# Varying a nanobody against Fusobacterium thioredoxin

The target is thioredoxin from Fusobacterium, a member of a family of small redox proteins. The binder is a 113-residue nanobody (VHH).

Target sequence: MSSLINLNEITFKEEVINNKGIVIVDFWAEWCGPCKVLAPILEEISEEGKVKIYKVNVDENPSLAGQFGIKSIPTMVVFENGIRVDQVVGLRPKEEIKEKLAAY

Starting nanobody: QVQLQESGGGLVQPGGSLRLSCAASGTNFSFNQFGWYRQAPGKERELVASIITEILATYAESVEGRFTISRDNVKNTLYLQMNSLKPEDTAMYYCRDENTGSWGQGTQVTVSS

Here is the predicted structure of the unmutated complex.
């Protein structure tokens, strides 16, 4: 079970848009097998303490997923200082994710 | 190269309305975040409104309820609808591509009798 916090439309604004730093938002659903593989990878990255990582369940938050054009899951949306700087579709290895984060 | 061109400014009486436009080219318009800023004479440039998606937007407290930011991703145009204008809204208004840091040249809004 993931320890990462799930956001809704209200908490998304508070935790992501108002955040000063690098934030990853993982769009997922219970029926998504690859999402379940990605979750522990993101937990490991989160524990390193350099980025904040949140989740958004697309079945519970269809409007928010639609606003970001989420066509498939998992999709990671990356924010820097509240500004969307990247959108990464699909499961990725931990090292690929860390390399992308180092470029921001 | 990113180009941003504001229009729609002018002279208006207190309580009036104006709609500003910002035509964008050379940018990833549908992906990027945009904002409207303003700068009154002798003051620092301040954020007025910011828009991330067609719906998700934030506003400075001083304009909330009176101004509405919007975007047309087909026309690559950012808008600011300004209602119930006050003399203190007088400023040069600039659009900004928040992802690239690019600014437009500005359009003057003057609210005066």

The site spans two kinds of target surface. Helices supply E9, F12, K13, I17, S63, L64, Q67 and F68, while strands supply F79 and I83 through Q87, with G82 in a loop. At the start, the nanobody's CDR2 lies against the helices, and CDR1 and CDR3 meet the strand around R84. Numbering is sequential along each chain and follows no antibody scheme.

Structures and outcomes here are all computed: a model's assessment of the interface decides each comparison, with no experiment behind it. Each variant is made from, and compared with, the best design so far, called the baseline.

## 1. F31Y

F31Y leaves predicted affinity about level. In CDR1, F31 rests on target R84, V85 and D86 and makes a backbone hydrogen bond to R84. Tyrosine keeps only the packing on R84. The thinner set of contacts does not explain the even result, and F31 stays.

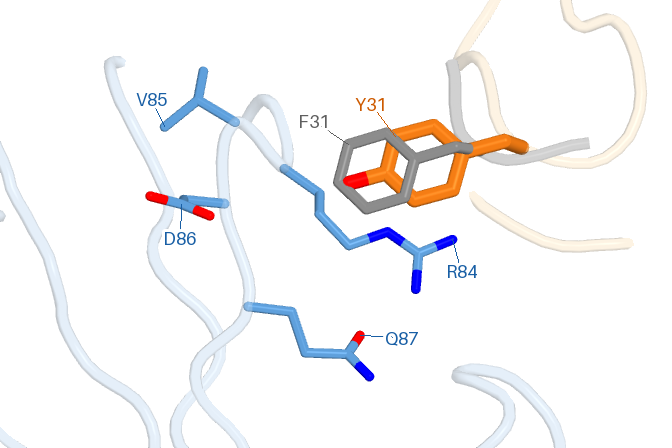
F31Y beside target R84, V85, D86 and Q87, with the old side chain gray, the new one orange and the target's residues blue. Dashes in these pictures mark polar contacts in a single prediction; the text follows the consensus of the predictions, so the two can differ.

## 2. I52K

I52K brings a large predicted loss. The CDR2 isoleucine sits against target I17 and F68, both nonpolar, and with lysine the model cannot place the binder reliably. Pressing a charged amine into this greasy patch probably costs hydration with nothing to repay it.

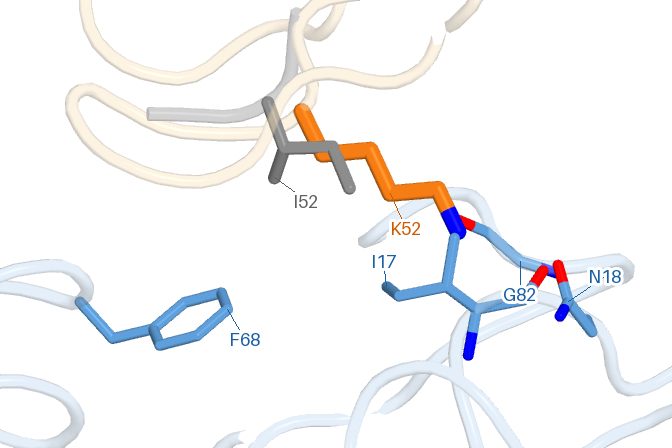
I52K, laid onto the earlier design's pose, near target I17, N18, F68 and G82.

## 3. L56G

With L56G, the nanobody is less likely to bind, by the model. L56 in CDR2 contacts the rings of target F12 and F68, and the glycine variant has no dependable pose. Removing the side chain presumably leaves those rings uncovered and may also loosen the loop.

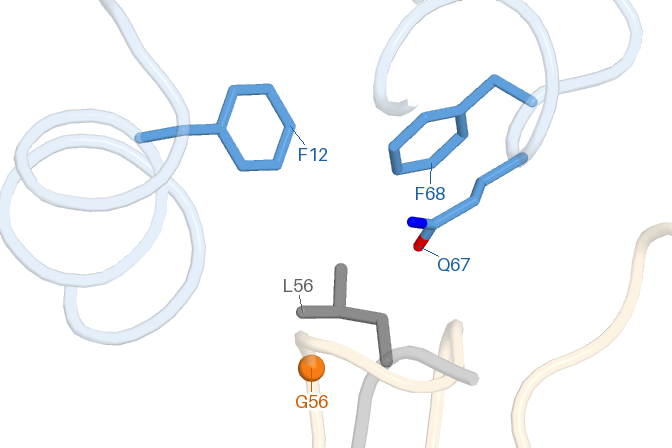
L56G with target F12, Q67 and F68.

## 4. L56Q

Predicted affinity falls with L56Q, and the binder's placement is again uncertain. Glutamine offers roughly leucine's bulk but ends in a polar amide. Together with the glycine result, this suggests that target F12 and F68 need a hydrophobic partner, and that filling the space is not enough.

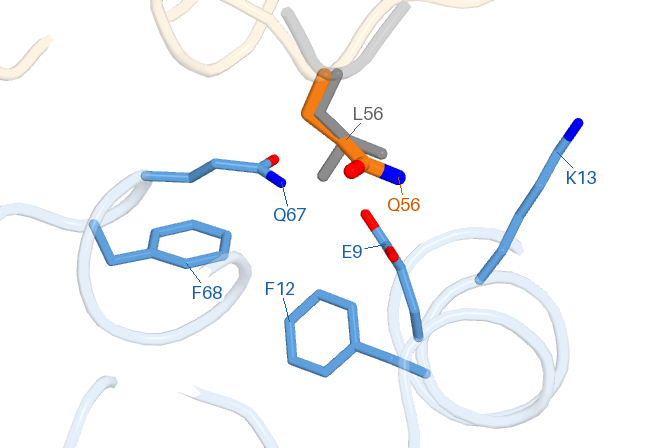
L56Q among target E9, F12, K13, Q67 and F68.

## 5. N99L

N99L is a predicted loss. In CDR3, N99 hydrogen-bonds to the backbone of target R84. Leucine is similar in size, but its side chain cannot make that bond, which may be why no convincing pose emerges.

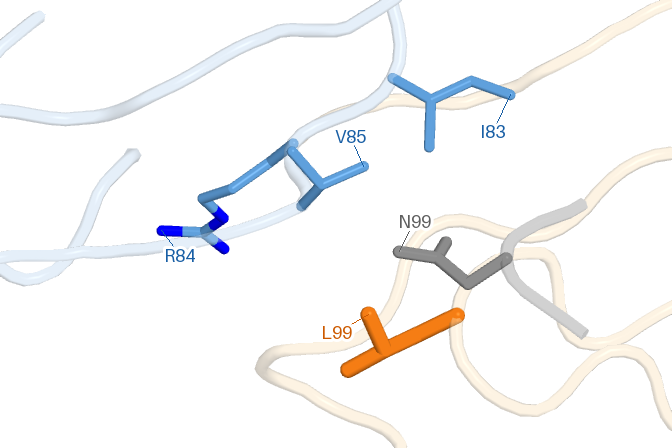
N99L next to target I83, R84 and V85.

## 6. S30G/I52L

S30G/I52L makes little difference to predicted affinity. In CDR1, S30 only grazes target R84, whereas G30 forms a backbone hydrogen bond to it. L52 keeps target F68 but trades I17 for F79. Elsewhere, binder I55 reaches target E9, and binder N99 gains a contact with target I83 while binder Q33 loses its own. These shifts may offset one another, and neither replacement is kept.

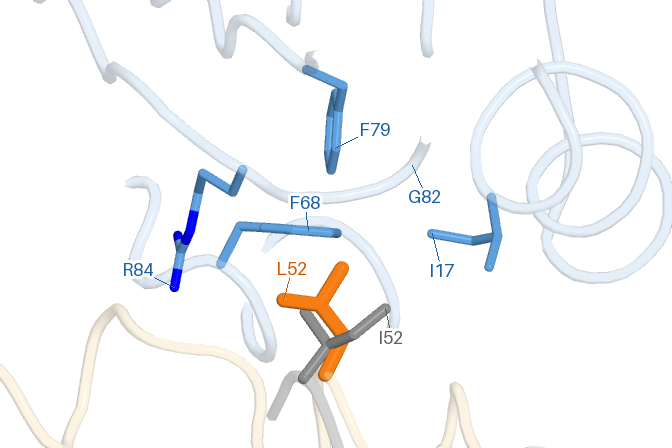
I52L with target I17, F68, F79, G82 and R84.

## 7. F31L/N99M

For F31L/N99M, predicted affinity drops sharply, and the model finds no trustworthy pose. The pair removes both the ring lying on target R84, V85 and D86 and the amide bonded to the R84 backbone. Two holds on the same strand are probably weakened at once, though this variant cannot apportion the damage.

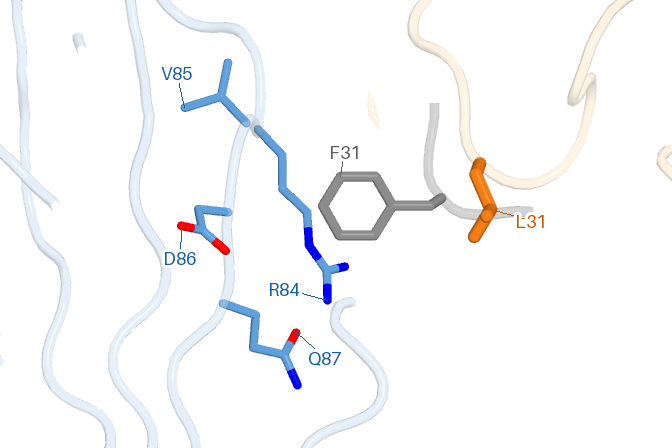
F31L against target R84, V85, D86 and Q87.

## 8. F31L

F31L alone is a predicted loss, smaller than that of the pair, which implies that N99M adds harm there. The pose remains unresolved. Leucine is hydrophobic, but it may lack the broad, flat face that lets phenylalanine lie across target R84 to D86.

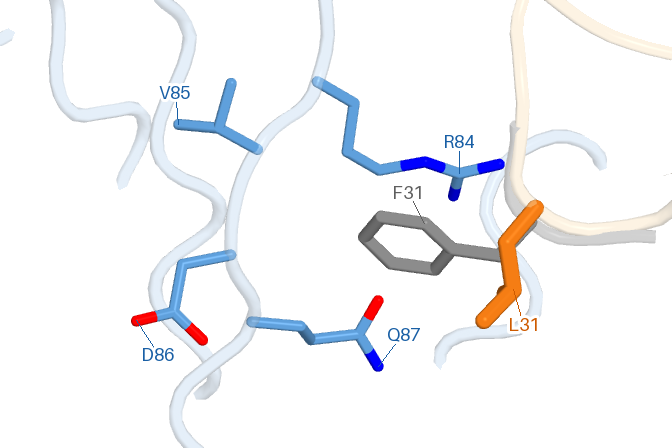
F31L on its own, with target R84, V85, D86 and Q87.

## 9. F31M/E98R

The model rates F31M/E98R as less likely to bind and gives it no settled pose. Methionine puts a flexible chain in place of the F31 ring, while arginine reverses the charge of a CDR3 residue that touches target I83. Either could be responsible, so the starting design remains the baseline.

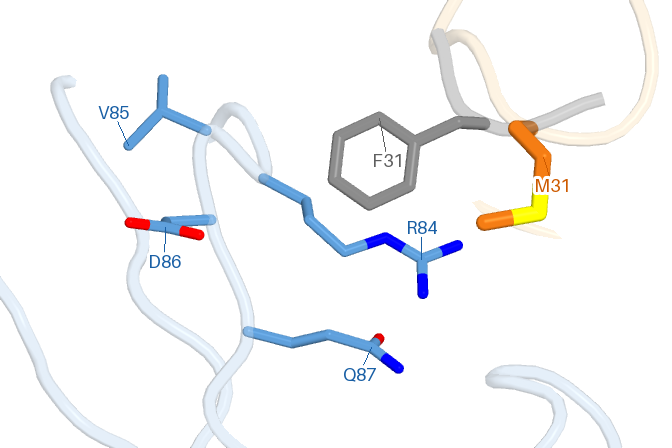
F31M alongside target R84, V85, D86 and Q87.

## 10. I55L

I55L yields a predicted gain. This CDR2 position packs against target Q67 both before and after, so the contacts do not explain the difference. Moving the branch away from the backbone might ease the loop's fit. L55 enters the baseline.

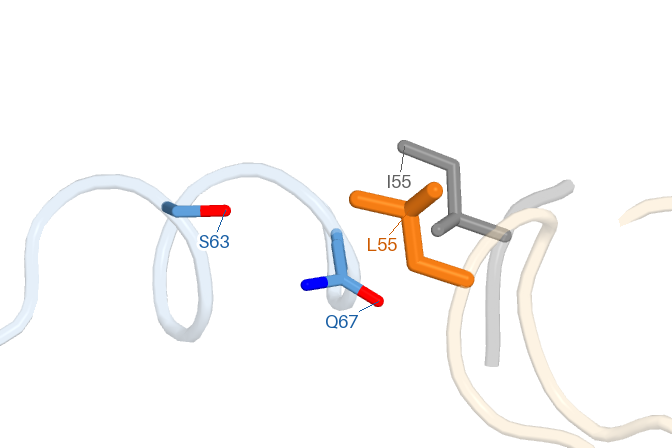
I55L near target S63 and Q67.

## 11. I52V

Predicted affinity rises with I52V. Valine is one carbon smaller yet keeps the contacts with target I17 and F68, and binder Q33 gains hydrogen bonds to the backbone of target G82 and R84. A smaller nonpolar group may let the nanobody settle closer to the strand. V52 is carried forward.

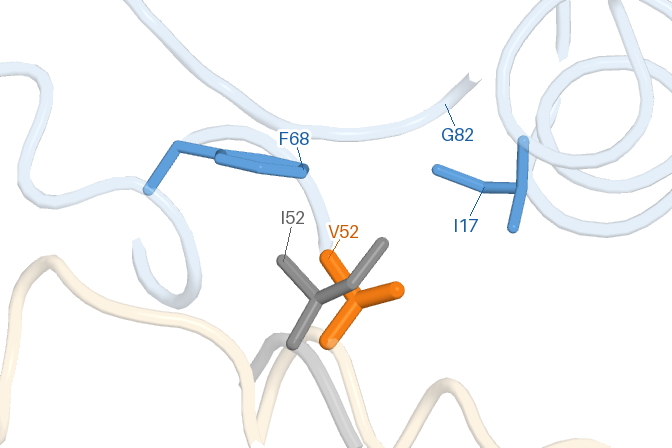
I52V with target I17, F68 and G82.

## 12. A57T

A57T produces no clear predicted change. This CDR2 residue hydrogen-bonds to target K13 through its backbone, which threonine does just as alanine does. The larger side chain adds no contact, so the baseline keeps A57.

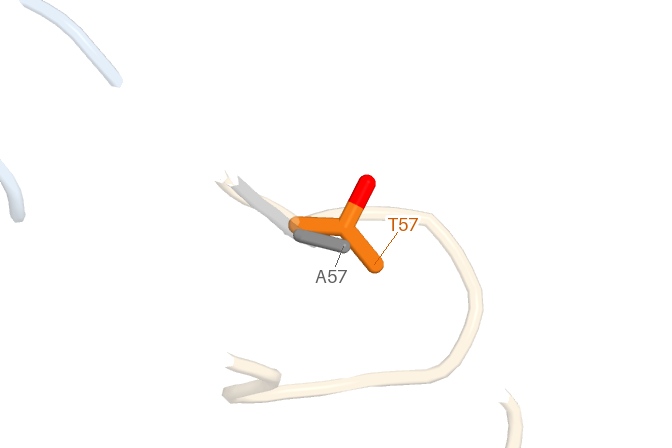
A57T, with no target residue close enough to be drawn.

## 13. T53V

T53V makes the nanobody more likely to bind, by the model. Swapping the CDR2 threonine's hydroxyl for a methyl gives up a hydrogen bond to target Q67 but preserves packing on Q67 and F68. Binder E54 gains a backbone hydrogen bond to Q67, and binder L55 extends to target E9 and S63. A fully nonpolar group beside F68, with its neighbors better seated, appears to outweigh the lost bond. V53 joins the baseline.

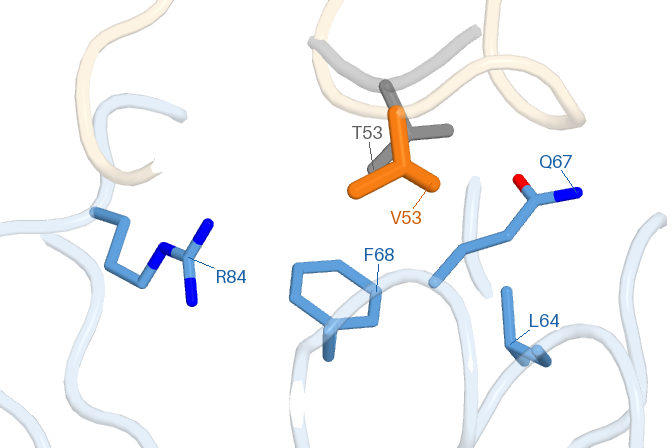
T53V among target L64, Q67, F68 and R84.

## 14. L55D/E98L

L55D/E98L is a predicted gain. L55 packs on target E9, S63, L64 and Q67. Of these, aspartate packs only on Q67, keeping the backbone hydrogen bond to it and adding another hydrogen bond, although its negative charge lies close to that of E9. Binder E54 now also rests on Q67.

In CDR3, E98 by this point hardly reaches target I83, whereas L98 packs against it, a natural pairing of aliphatic side chains. The gain cannot be assigned to either replacement alone, and both are kept.

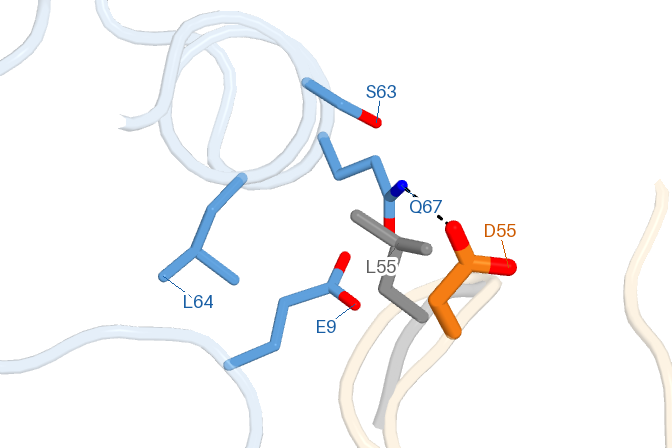
L55D with target E9, S63, L64 and Q67.

## 15. N99W

A large predicted loss follows N99W. Tryptophan packs on target R84 and V85, but the hydrogen bond to the R84 backbone disappears, and binder F31 loses contact with V85. As with leucine and methionine here, nonpolar surface seems a poor substitute for the amide, and the indole may also crowd F31.

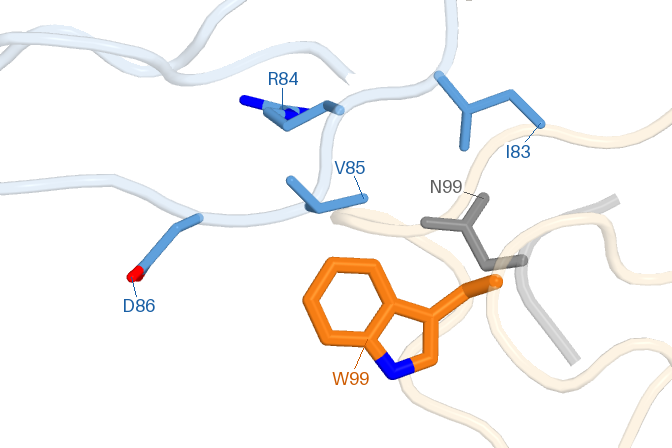
N99W beside target I83, R84, V85 and D86.

## 16. V53L/L56I

Predicted affinity falls steeply with V53L/L56I, and no reliable pose remains. In the baseline, V53 touches target Q67 and F68, and L56 touches F12, L64 and F68. Both replacements stay hydrophobic but alter size or branching around the same ring. The fit there is probably sensitive to shape, though the two effects cannot be separated.

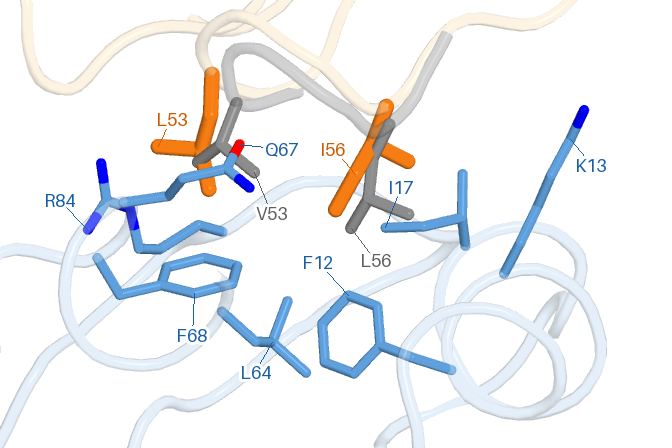
V53L and L56I with target F12, K13, I17, L64, Q67, F68 and R84.

## 17. E54F

E54F causes a large predicted loss. Like glutamate, phenylalanine at this CDR2 position packs on target Q67 and bonds to it through the backbone, but its neighbors change. Binder D55 loses a hydrogen bond to Q67 and its closeness to target E9, and binder L56 leaves target L64 for K13 and I17. Binder S30 gains a backbone hydrogen bond to target R84. The ring may unseat CDR2, though these mixed changes do not fully explain so large a loss.

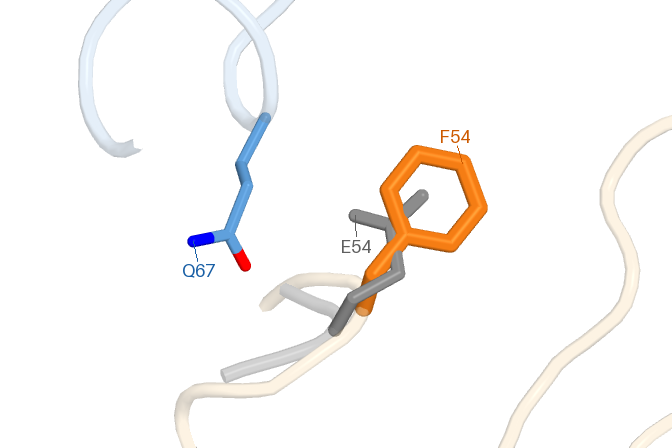
E54F next to target Q67.

## 18. D55E/L98F

With D55E/L98F, predicted affinity falls. The longer E55 packs on target E9, S63, L64 and Q67 and hydrogen-bonds to S63 and the L64 backbone. It keeps its own backbone bond to Q67, loses the other bond to that residue, and remains near the like charge of E9. F98 touches target I83, as leucine does. Burying more of a carboxylate beside E9 could be costly, or the ring could fit I83 less well. Despite the wider contacts, the baseline stands.

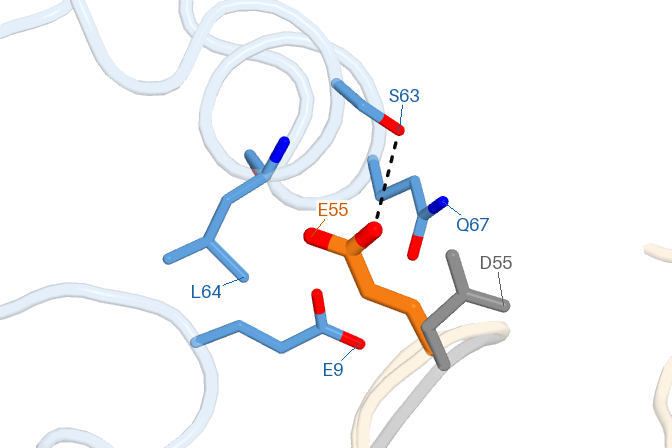
D55E among target E9, S63, L64 and Q67.

## 19. F31Y

On this baseline, F31Y is a predicted loss. As in variant 1, tyrosine keeps its packing on target R84 but gives up V85, D86 and the backbone hydrogen bond. The same contact changes are roughly neutral in the starting design, so the revised interface may have less freedom to accommodate the hydroxyl. F31 is retained.

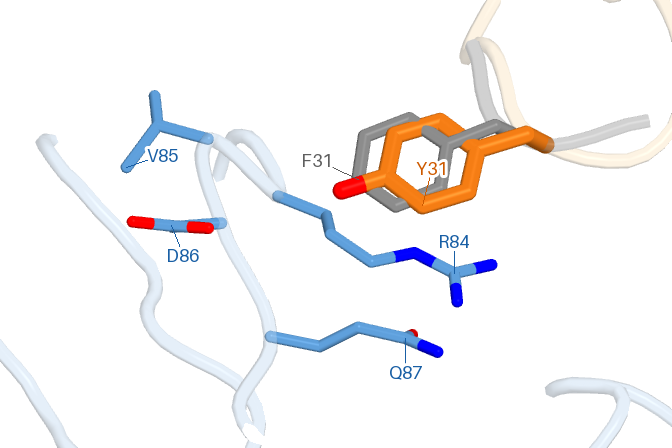
F31Y in the later baseline, with target R84, V85, D86 and Q87.

## The resulting design

The best design is variant 14, which differs from the start by I52V/T53V/I55D/E98L. Its predicted affinity is far higher than the starting nanobody's, and the model is confident of its interface.

Final nanobody: QVQLQESGGGLVQPGGSLRLSCAASGTNFSFNQFGWYRQAPGKERELVASIVVEDLATYAESVEGRFTISRDNVKNTLYLQMNSLKPEDTAMYYCRDLNTGSWGQGTQVTVSS

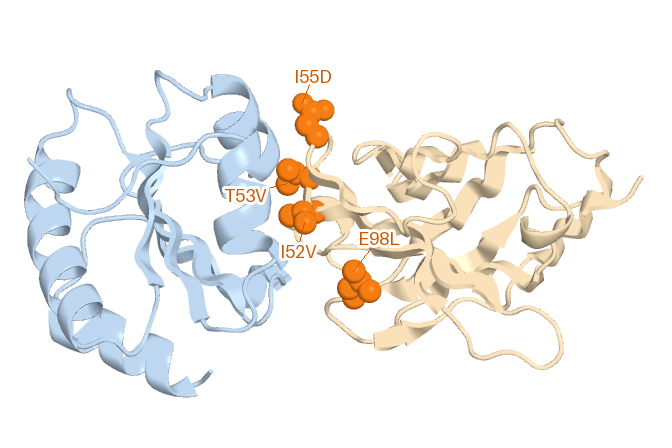
The whole final complex, with the target pale blue, the binder pale orange and the side chains that differ from the start as orange spheres.

## What this target wants

On the helical side, the predictions favor compact, nonpolar CDR2 side chains around target F68: V52 toward I17, V53 toward Q67, and L56 toward F12 and L64. Polar contacts border this patch, with binder E54 and D55 bonding to target Q67 and the A57 backbone to target K13. Position 55 does well as leucine, or as aspartate when accompanied by L98.

Along the strand, they favor phenylalanine at binder position 31, lying across target R84 to D86, and the amides of binder Q33 and N99 bonded to the target backbone. L98 supplies a nonpolar partner for target I83, though its benefit is seen only together with D55.

The model disfavors lysine at 52, glycine or glutamine at 56, phenylalanine at 54, hydrophobic replacements of N99, and the reshaped pairs V53L/L56I and D55E/L98F. No replacement tried at 31 improves on phenylalanine. Overall, the predictions favor close-fitting side chains and preserved bonds to the target backbone over extra bulk or additional contacts.